# Fitting a nanobody to an EthD domain protein

How does a binder grip a surface where oily patches are mixed with charges? This site, on an EthD domain-containing protein from Pseudomonadota, has helices displaying alanine, leucine and methionine beside strands and loops carrying arginine and acidic residues. Covering the nonpolar parts can also strip water from the charged ones, which then need new partners.

The target sequence: MYFIVSYRRAPGMRFDSRYYVEQHIPLVEKTWKPFGLDYIDAFFPSREDSDVIVVAMCRFKDRAALDAALAAEETAIIMADIEKYTDGEPDRHVTEVFQLSR

The starting nanobody: QVQLQESGGGLVQPGGSLRLSCAASGSISSFYWMGWYRQPPGKQREWVATIFSDGKPGYADSVKGRFAISRDNAKNTVYLQMNDLKPEDTAVYYCNAMSDDGGSWGQGTQVTVSS

Residues are numbered sequentially along each chain, without an antibody numbering scheme. Every structure and binding outcome here comes from a computer model, and none is measured.

At the start, the nanobody's Tyr32, Trp33, Trp47 and Phe52 lie against the target's helices, while its Arg45 and Asp100 form salt bridges with target Glu89 and Arg63. Each trial makes one or more swaps in the working design, the best nanobody so far, and is compared with it.

1. What do G58S in CDR2 and D100N in CDR3 do together? The predicted effect is neutral, and neither is kept. Ser58, like the glycine, only grazes target Ala76. Asn100 trades the salt bridge with target Arg63 for a hydrogen bond and removes a negative charge near target Asp67, so gain and loss may cancel.

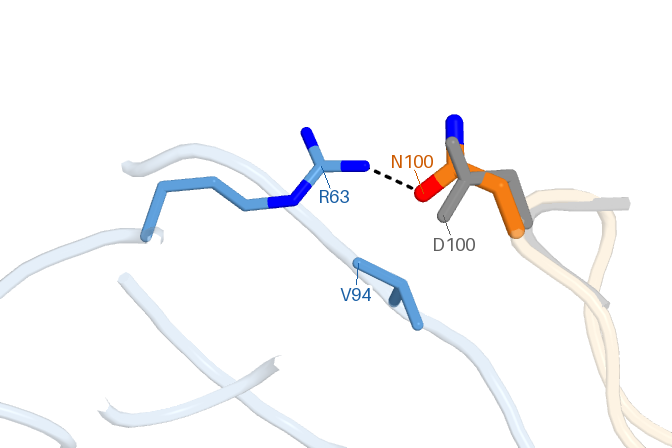
D100N near target Arg63 and Val94, with the old side chain gray, the new one orange and target residues blue. Dashes in these pictures mark polar contacts in a single prediction; the text counts only contacts that most of the models share.

2. How does the design take F31L and W33F in CDR1, with G58H in CDR2? It ranks far lower, and the model cannot place it reliably. Phe31 has no lasting contact and Gly58 very little, whereas Trp33 rests on target Met79 and Arg92. Shrinking that ring is a plausible cause, though the swaps cannot be separated.

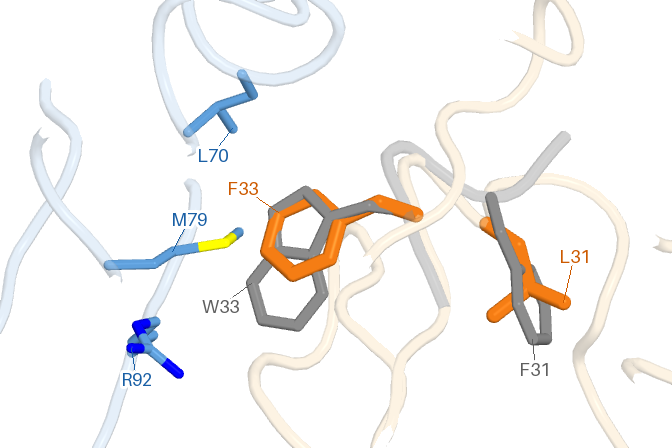
W33F and F31L laid onto the earlier pose, with target Leu70, Met79 and Arg92.

3. What happens with G103Q in CDR3? The nanobody is more likely to bind, by the model, and this becomes the working design. Glycine hardly reaches target Arg92. Glutamine lies against it and hydrogen-bonds to both it and the backbone of target Pro90. A long, neutral amide seems well suited to this polar edge.

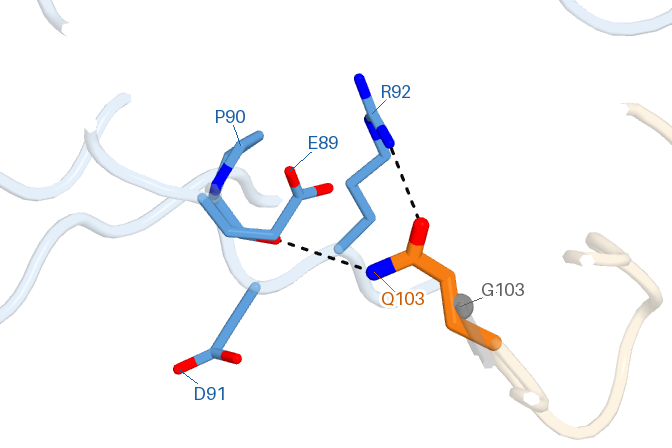
G103Q with target Glu89, Pro90, Asp91 and Arg92.

4. And G102D, one position earlier? It ranks lower and is dropped. Where glycine only brushes target Arg92, aspartate hydrogen-bonds to target His93. Elsewhere, though, the nanobody's Tyr32 and Trp47 lose contact with target Val94 and Ala76, and its Asp61 approaches the like-charged target Glu83. The loop may need glycine's flexibility.

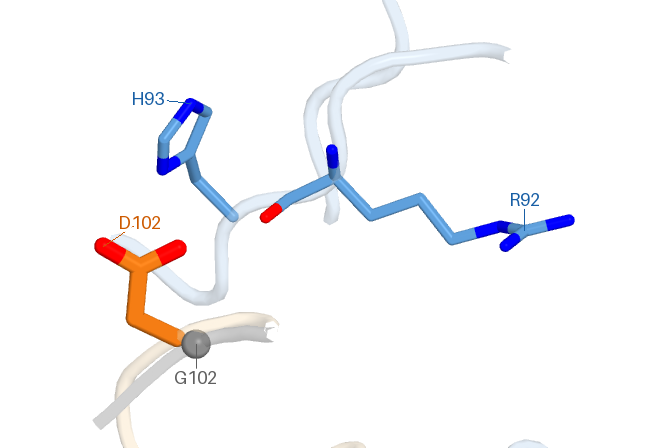
G102D with target Arg92 and His93.

5. What does F52L do in CDR2? The predicted effect is strongly negative, with no dependable pose. Phe52 spreads across the target's Ala71, Ala72, Glu73, Thr75, Ala76 and Met79. Leucine is also hydrophobic, so this single swap suggests that the size and flat shape of the ring matter.

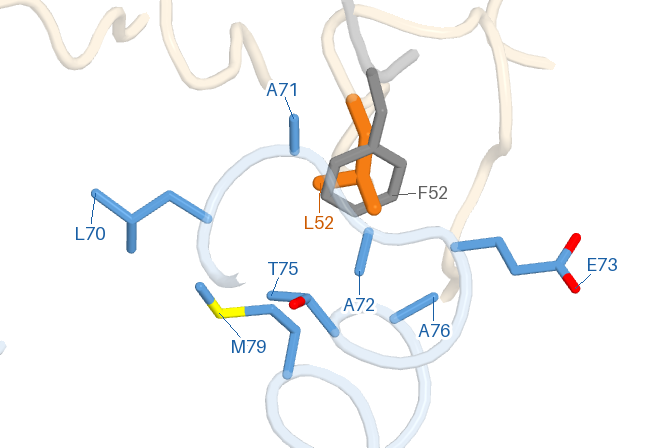
F52L with target Leu70 to Glu73, Thr75, Ala76 and Met79.

6. How do S53I and D54A in CDR2 combine with D100V? The variant ranks higher, and all three carry forward. Ile53 settles against target Ala71, which serine only skims. Ala54 removes an acid near target Glu73, and Val100 gives up the salt bridge, sitting loosely by target Arg63 and Val94. Less negative charge near an acidic surface may help, but the credit cannot be divided here.

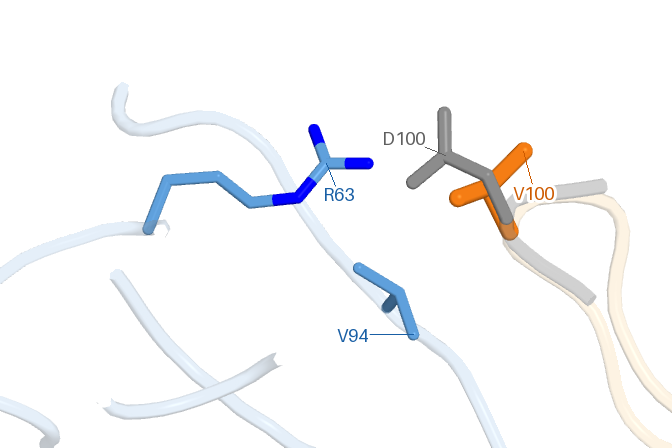
D100V with target Arg63 and Val94.

7. What comes of W33F, F52Y and S99D in CDR3? The design is far less likely to bind, by the model, which finds no convincing pose. Trp33, now also touching target Leu70, gets smaller, and the ring at 52 gains a hydroxyl. A charge also replaces a serine at the fringe of target Val94. Any of these could contribute.

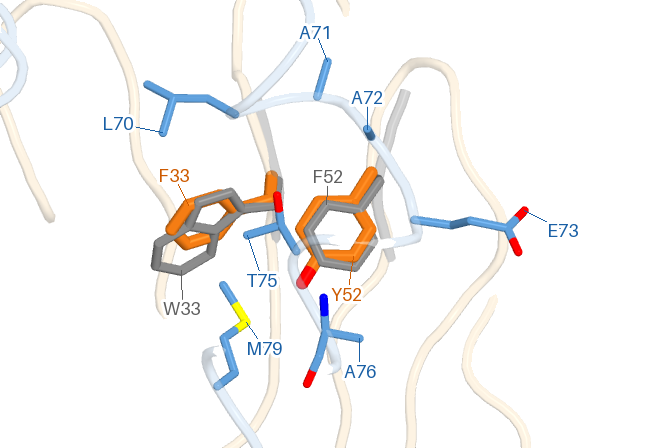
F52Y and W33F laid onto the earlier pose, with target Leu70 to Glu73, Thr75, Ala76 and Met79.

8. What about Y32V in CDR1, with T50N and G55F in CDR2? The variant ranks far lower, and its placement is uncertain. Tyr32 hydrogen-bonds to target Asp67 and covers target Leu70 and Val94, a dual job that valine cannot do. A more polar residue beside target Met79, where Thr50 rests, or a bulky ring at 55 near target Glu73 may also hurt.

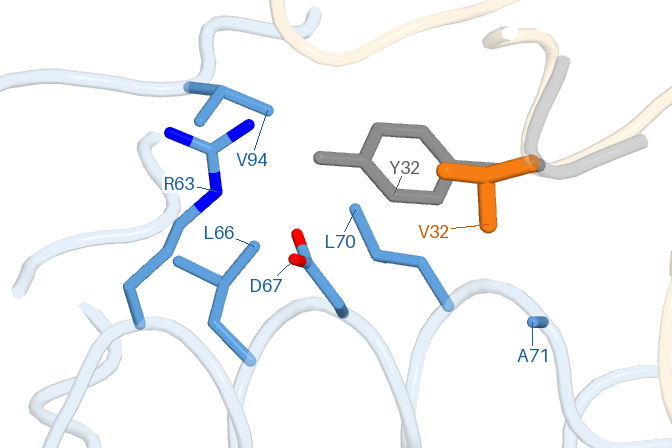
Y32V laid onto the earlier pose, with target Arg63, Leu66, Asp67, Leu70, Ala71 and Val94.

9. How does CDR2 respond to F52D and A54D? The predicted effect is sharply negative, and no reliable complex emerges. The swaps remove the ring covering target Ala76 and Met79 and put two acids near target Glu73. Lost packing and charge repulsion are both reasonable explanations.

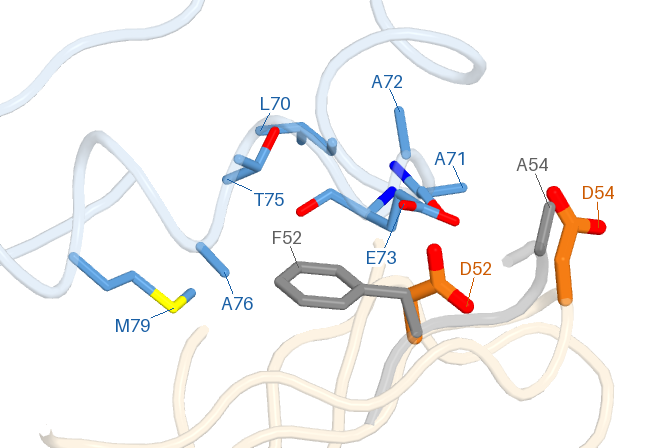
F52D and A54D laid onto the earlier pose, with target Leu70 to Glu73, Thr75, Ala76 and Met79.

10. Where do W33L and V100D leave the design? It ranks much lower, without a trustworthy pose. Leucine probably cannot span target Leu70, Met79 and Arg92 as tryptophan does. Aspartate also restores a charge near target Arg63, so the loss cannot be assigned to position 33 alone.

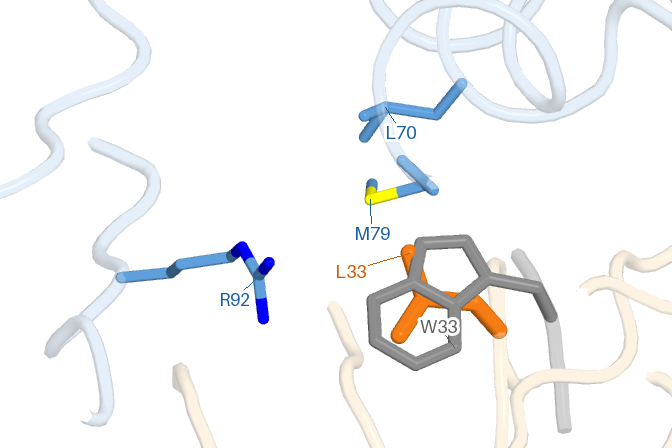
W33L with target Leu70, Met79 and Arg92.

11. What follows from F52Y, I53L and V100G? Binding is much less likely, by the model, and the pose is unresolved. The swaps add a hydroxyl to the ring on the target's helix, reshape the side chain against target Ala71 and remove one near target Val94. Phe52 has the broadest contact, making it a suspect.

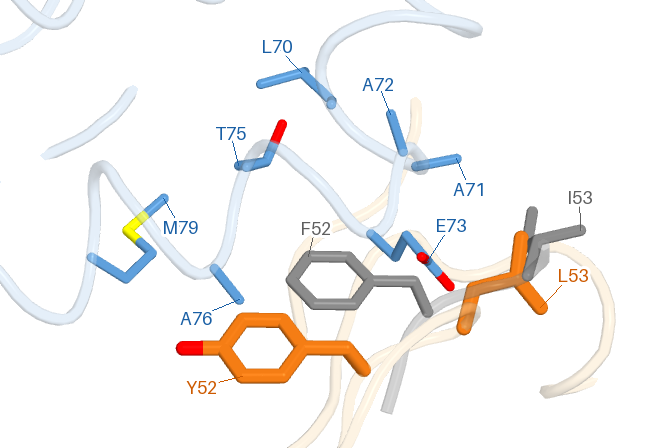
F52Y and I53L with target Leu70 to Glu73, Thr75, Ala76 and Met79.

12. How do W33N, F52Y and K56A in CDR2 fare? They rank far lower, with no clear docking position. Both rings over target Met79 change, one to a small polar group. Alanine also removes the lysine side chain lying along target Glu73. Too much changes to single out a cause.

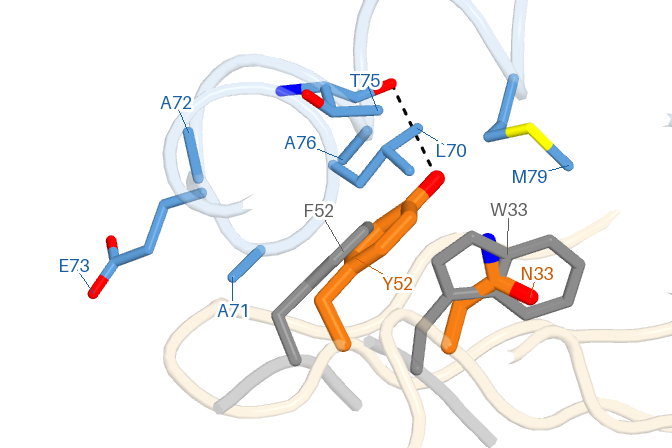
F52Y and W33N with target Leu70 to Glu73, Thr75, Ala76 and Met79.

13. What does D101G do in CDR3? The ranking stays about level, and the working design keeps Asp101. Neither residue makes a lasting contact with the target, which probably explains why it matters so little.

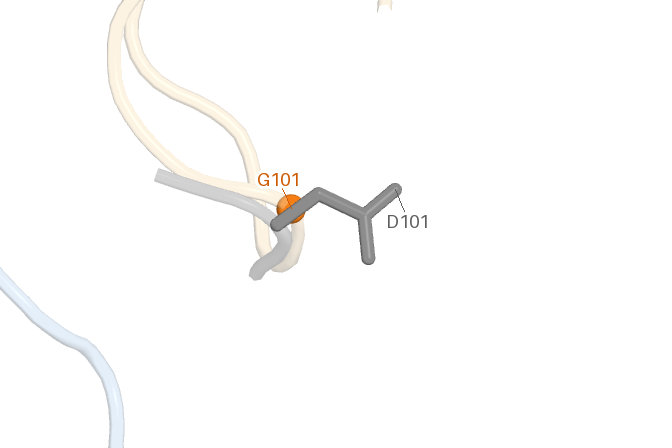
D101G, with no target residue close enough to draw.

14. What is the effect of I53S with G58V? The design is far more likely to bind, by the model, and both swaps are kept. Valine presses on target Ala76 and Ala80, filling space that glycine leaves open, while Ser53 lets go of target Ala71. Phe52 covers less of the helix, but framework residues Tyr37 and Gln44 gain contacts with target Glu89 and Asp87. Val58 is the likelier contributor, though it is not tested alone.

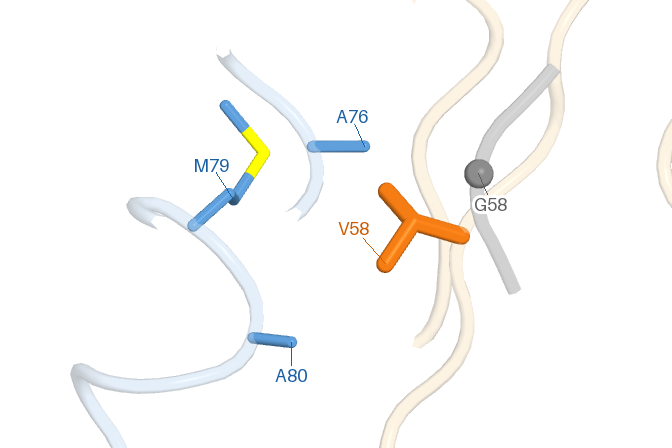
G58V with target Ala76, Met79 and Ala80.

15. What do W33Y, V58S and V100D add up to? The predicted effect is heavily negative. Tyr33 keeps target Met79 but loses target Leu70 and Arg92, and Ser58 no longer fits snugly on the target's alanines. Asp100 bridges to target Arg63 but sits near target Asp67. Weaker nonpolar packing is a likely common thread.

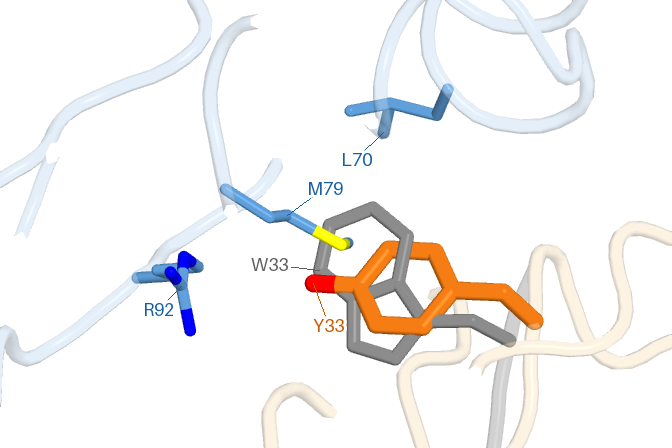
W33Y with target Leu70, Met79 and Arg92.

16. What does V100D do by itself? It ranks far lower and is discarded. Val100 by now nestles against target Arg63 and Val94. Aspartate replaces that packing with a salt bridge to Arg63, while the nanobody's Tyr32 and Trp33 lose target Ala71 and Leu70. The ion pair apparently fails to repay the lost packing and the cost of shedding water.

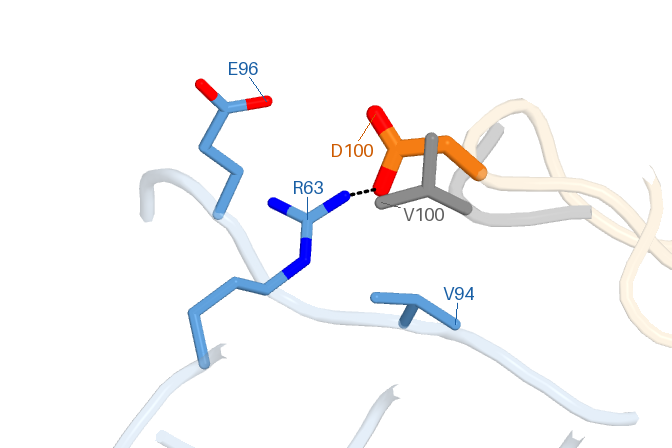
V100D with target Arg63, Val94 and Glu96.

17. How about T50L with Q103S? The variant is much less likely to bind, by the model. Leu50 still touches target Met79, though the nanobody's Trp47 no longer does. Ser103 loses glutamine's hold on target Pro90 and Arg92, probably because it is too short. That fits trial 3, although crowding by leucine may contribute.

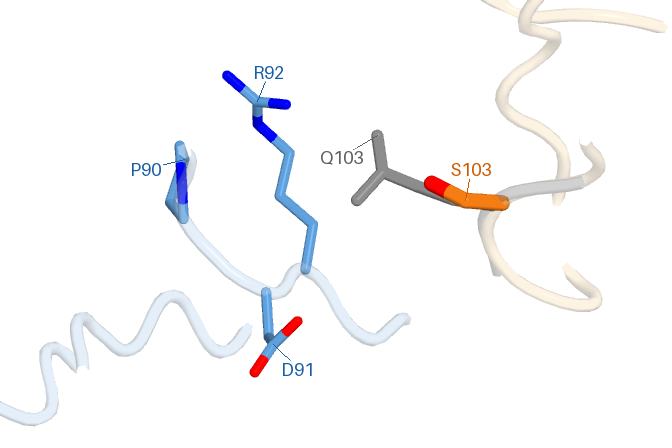
Q103S with target Pro90, Asp91 and Arg92.

18. What happens with F52Y, K56N and M98L in CDR3? The design ranks much lower. Tyr52 shifts off target Met79 toward target Ala71 and Ala72. Asn56 keeps target Glu73 but loses Ala76, and Leu98 keeps target Phe3 while trading Arg92 for Leu70. Framework Gln44 also loses its hydrogen bonds to target Asp87, suggesting that the whole fit changes.

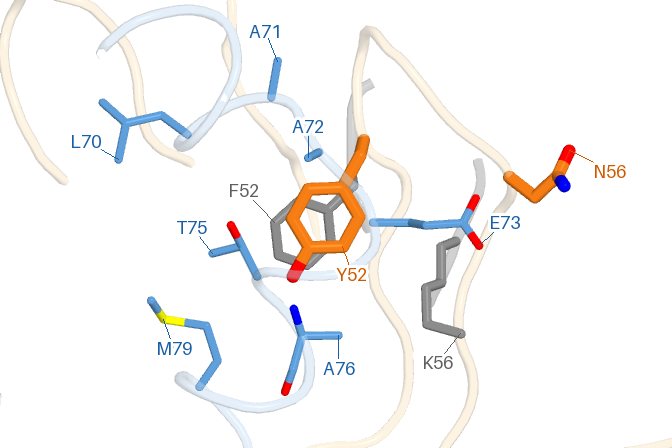
F52Y and K56N with target Leu70 to Glu73, Thr75, Ala76 and Met79.

19. What do Y32H and G102M bring? Their predicted effect is strongly negative, and neither is kept. His32 preserves tyrosine's contacts with target Asp67, Leu70 and Ala71, so these do not explain the drop. Met102 finds no stable partner, and neighboring Gln103 loses target Pro90 and Arg92. As in trial 4, replacing Gly102 may disturb the loop.

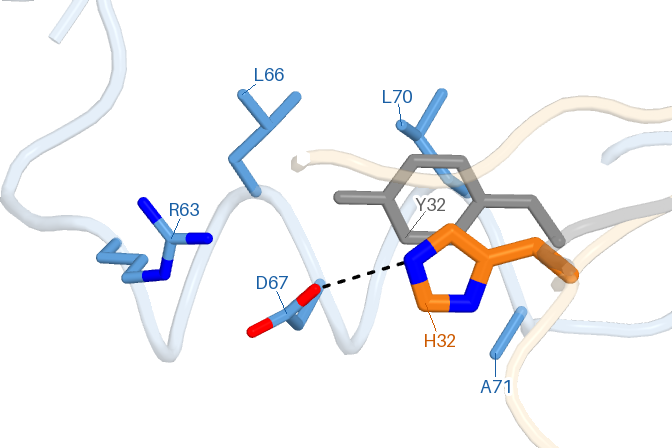
Y32H with target Arg63, Leu66, Asp67, Leu70 and Ala71.

The best design overall comes from trial 14. It carries D54A, G58V, D100V and G103Q, ranks far higher than the start and has a confidently predicted interface.

Its sequence: QVQLQESGGGLVQPGGSLRLSCAASGSISSFYWMGWYRQPPGKQREWVATIFSAGKPVYADSVKGRFAISRDNAKNTVYLQMNDLKPEDTAVYYCNAMSVDGQSWGQGTQVTVSS

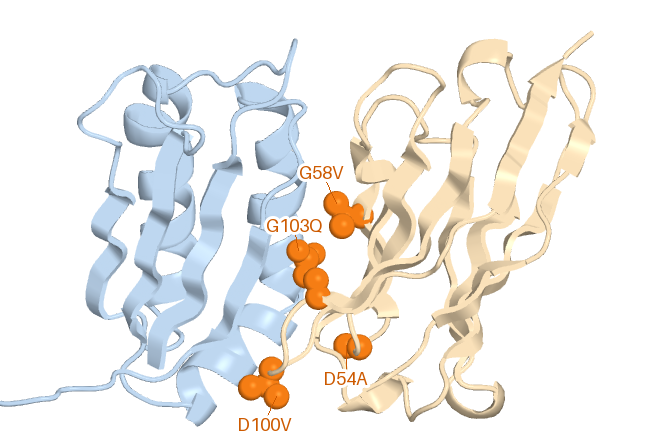
The final complex, with the target pale blue, the nanobody pale orange and side chains that differ from the start as orange spheres.

So what does this target want? The predictions favor a nonpolar core around its Leu70, Ala76, Met79 and Ala80, covered by the nanobody's Trp33, Trp47, Phe52 and Val58, with Thr50 alongside. Tyr32 adds a ring that also hydrogen-bonds to target Asp67. The evidence for Phe52 includes a single swap, while Tyr32 and Trp33 are only ever changed alongside other residues.

At the edges, the predictions favor a compact hydrophobic side chain at 100, against target Arg63 and Val94, and a long neutral amide at 103, reaching target Pro90 and Arg92. Glycine is the preferred choice tried at 102. Framework Gln44 and Arg45 supply polar partners for target Asp87 and Glu89, though neither is varied.

The predictions argue against shrinking the central rings, making position 52 more polar, shortening Gln103 or putting an acid at 100. At this site, a new salt bridge or hydrogen bond is not expected to help if it costs the packing around it.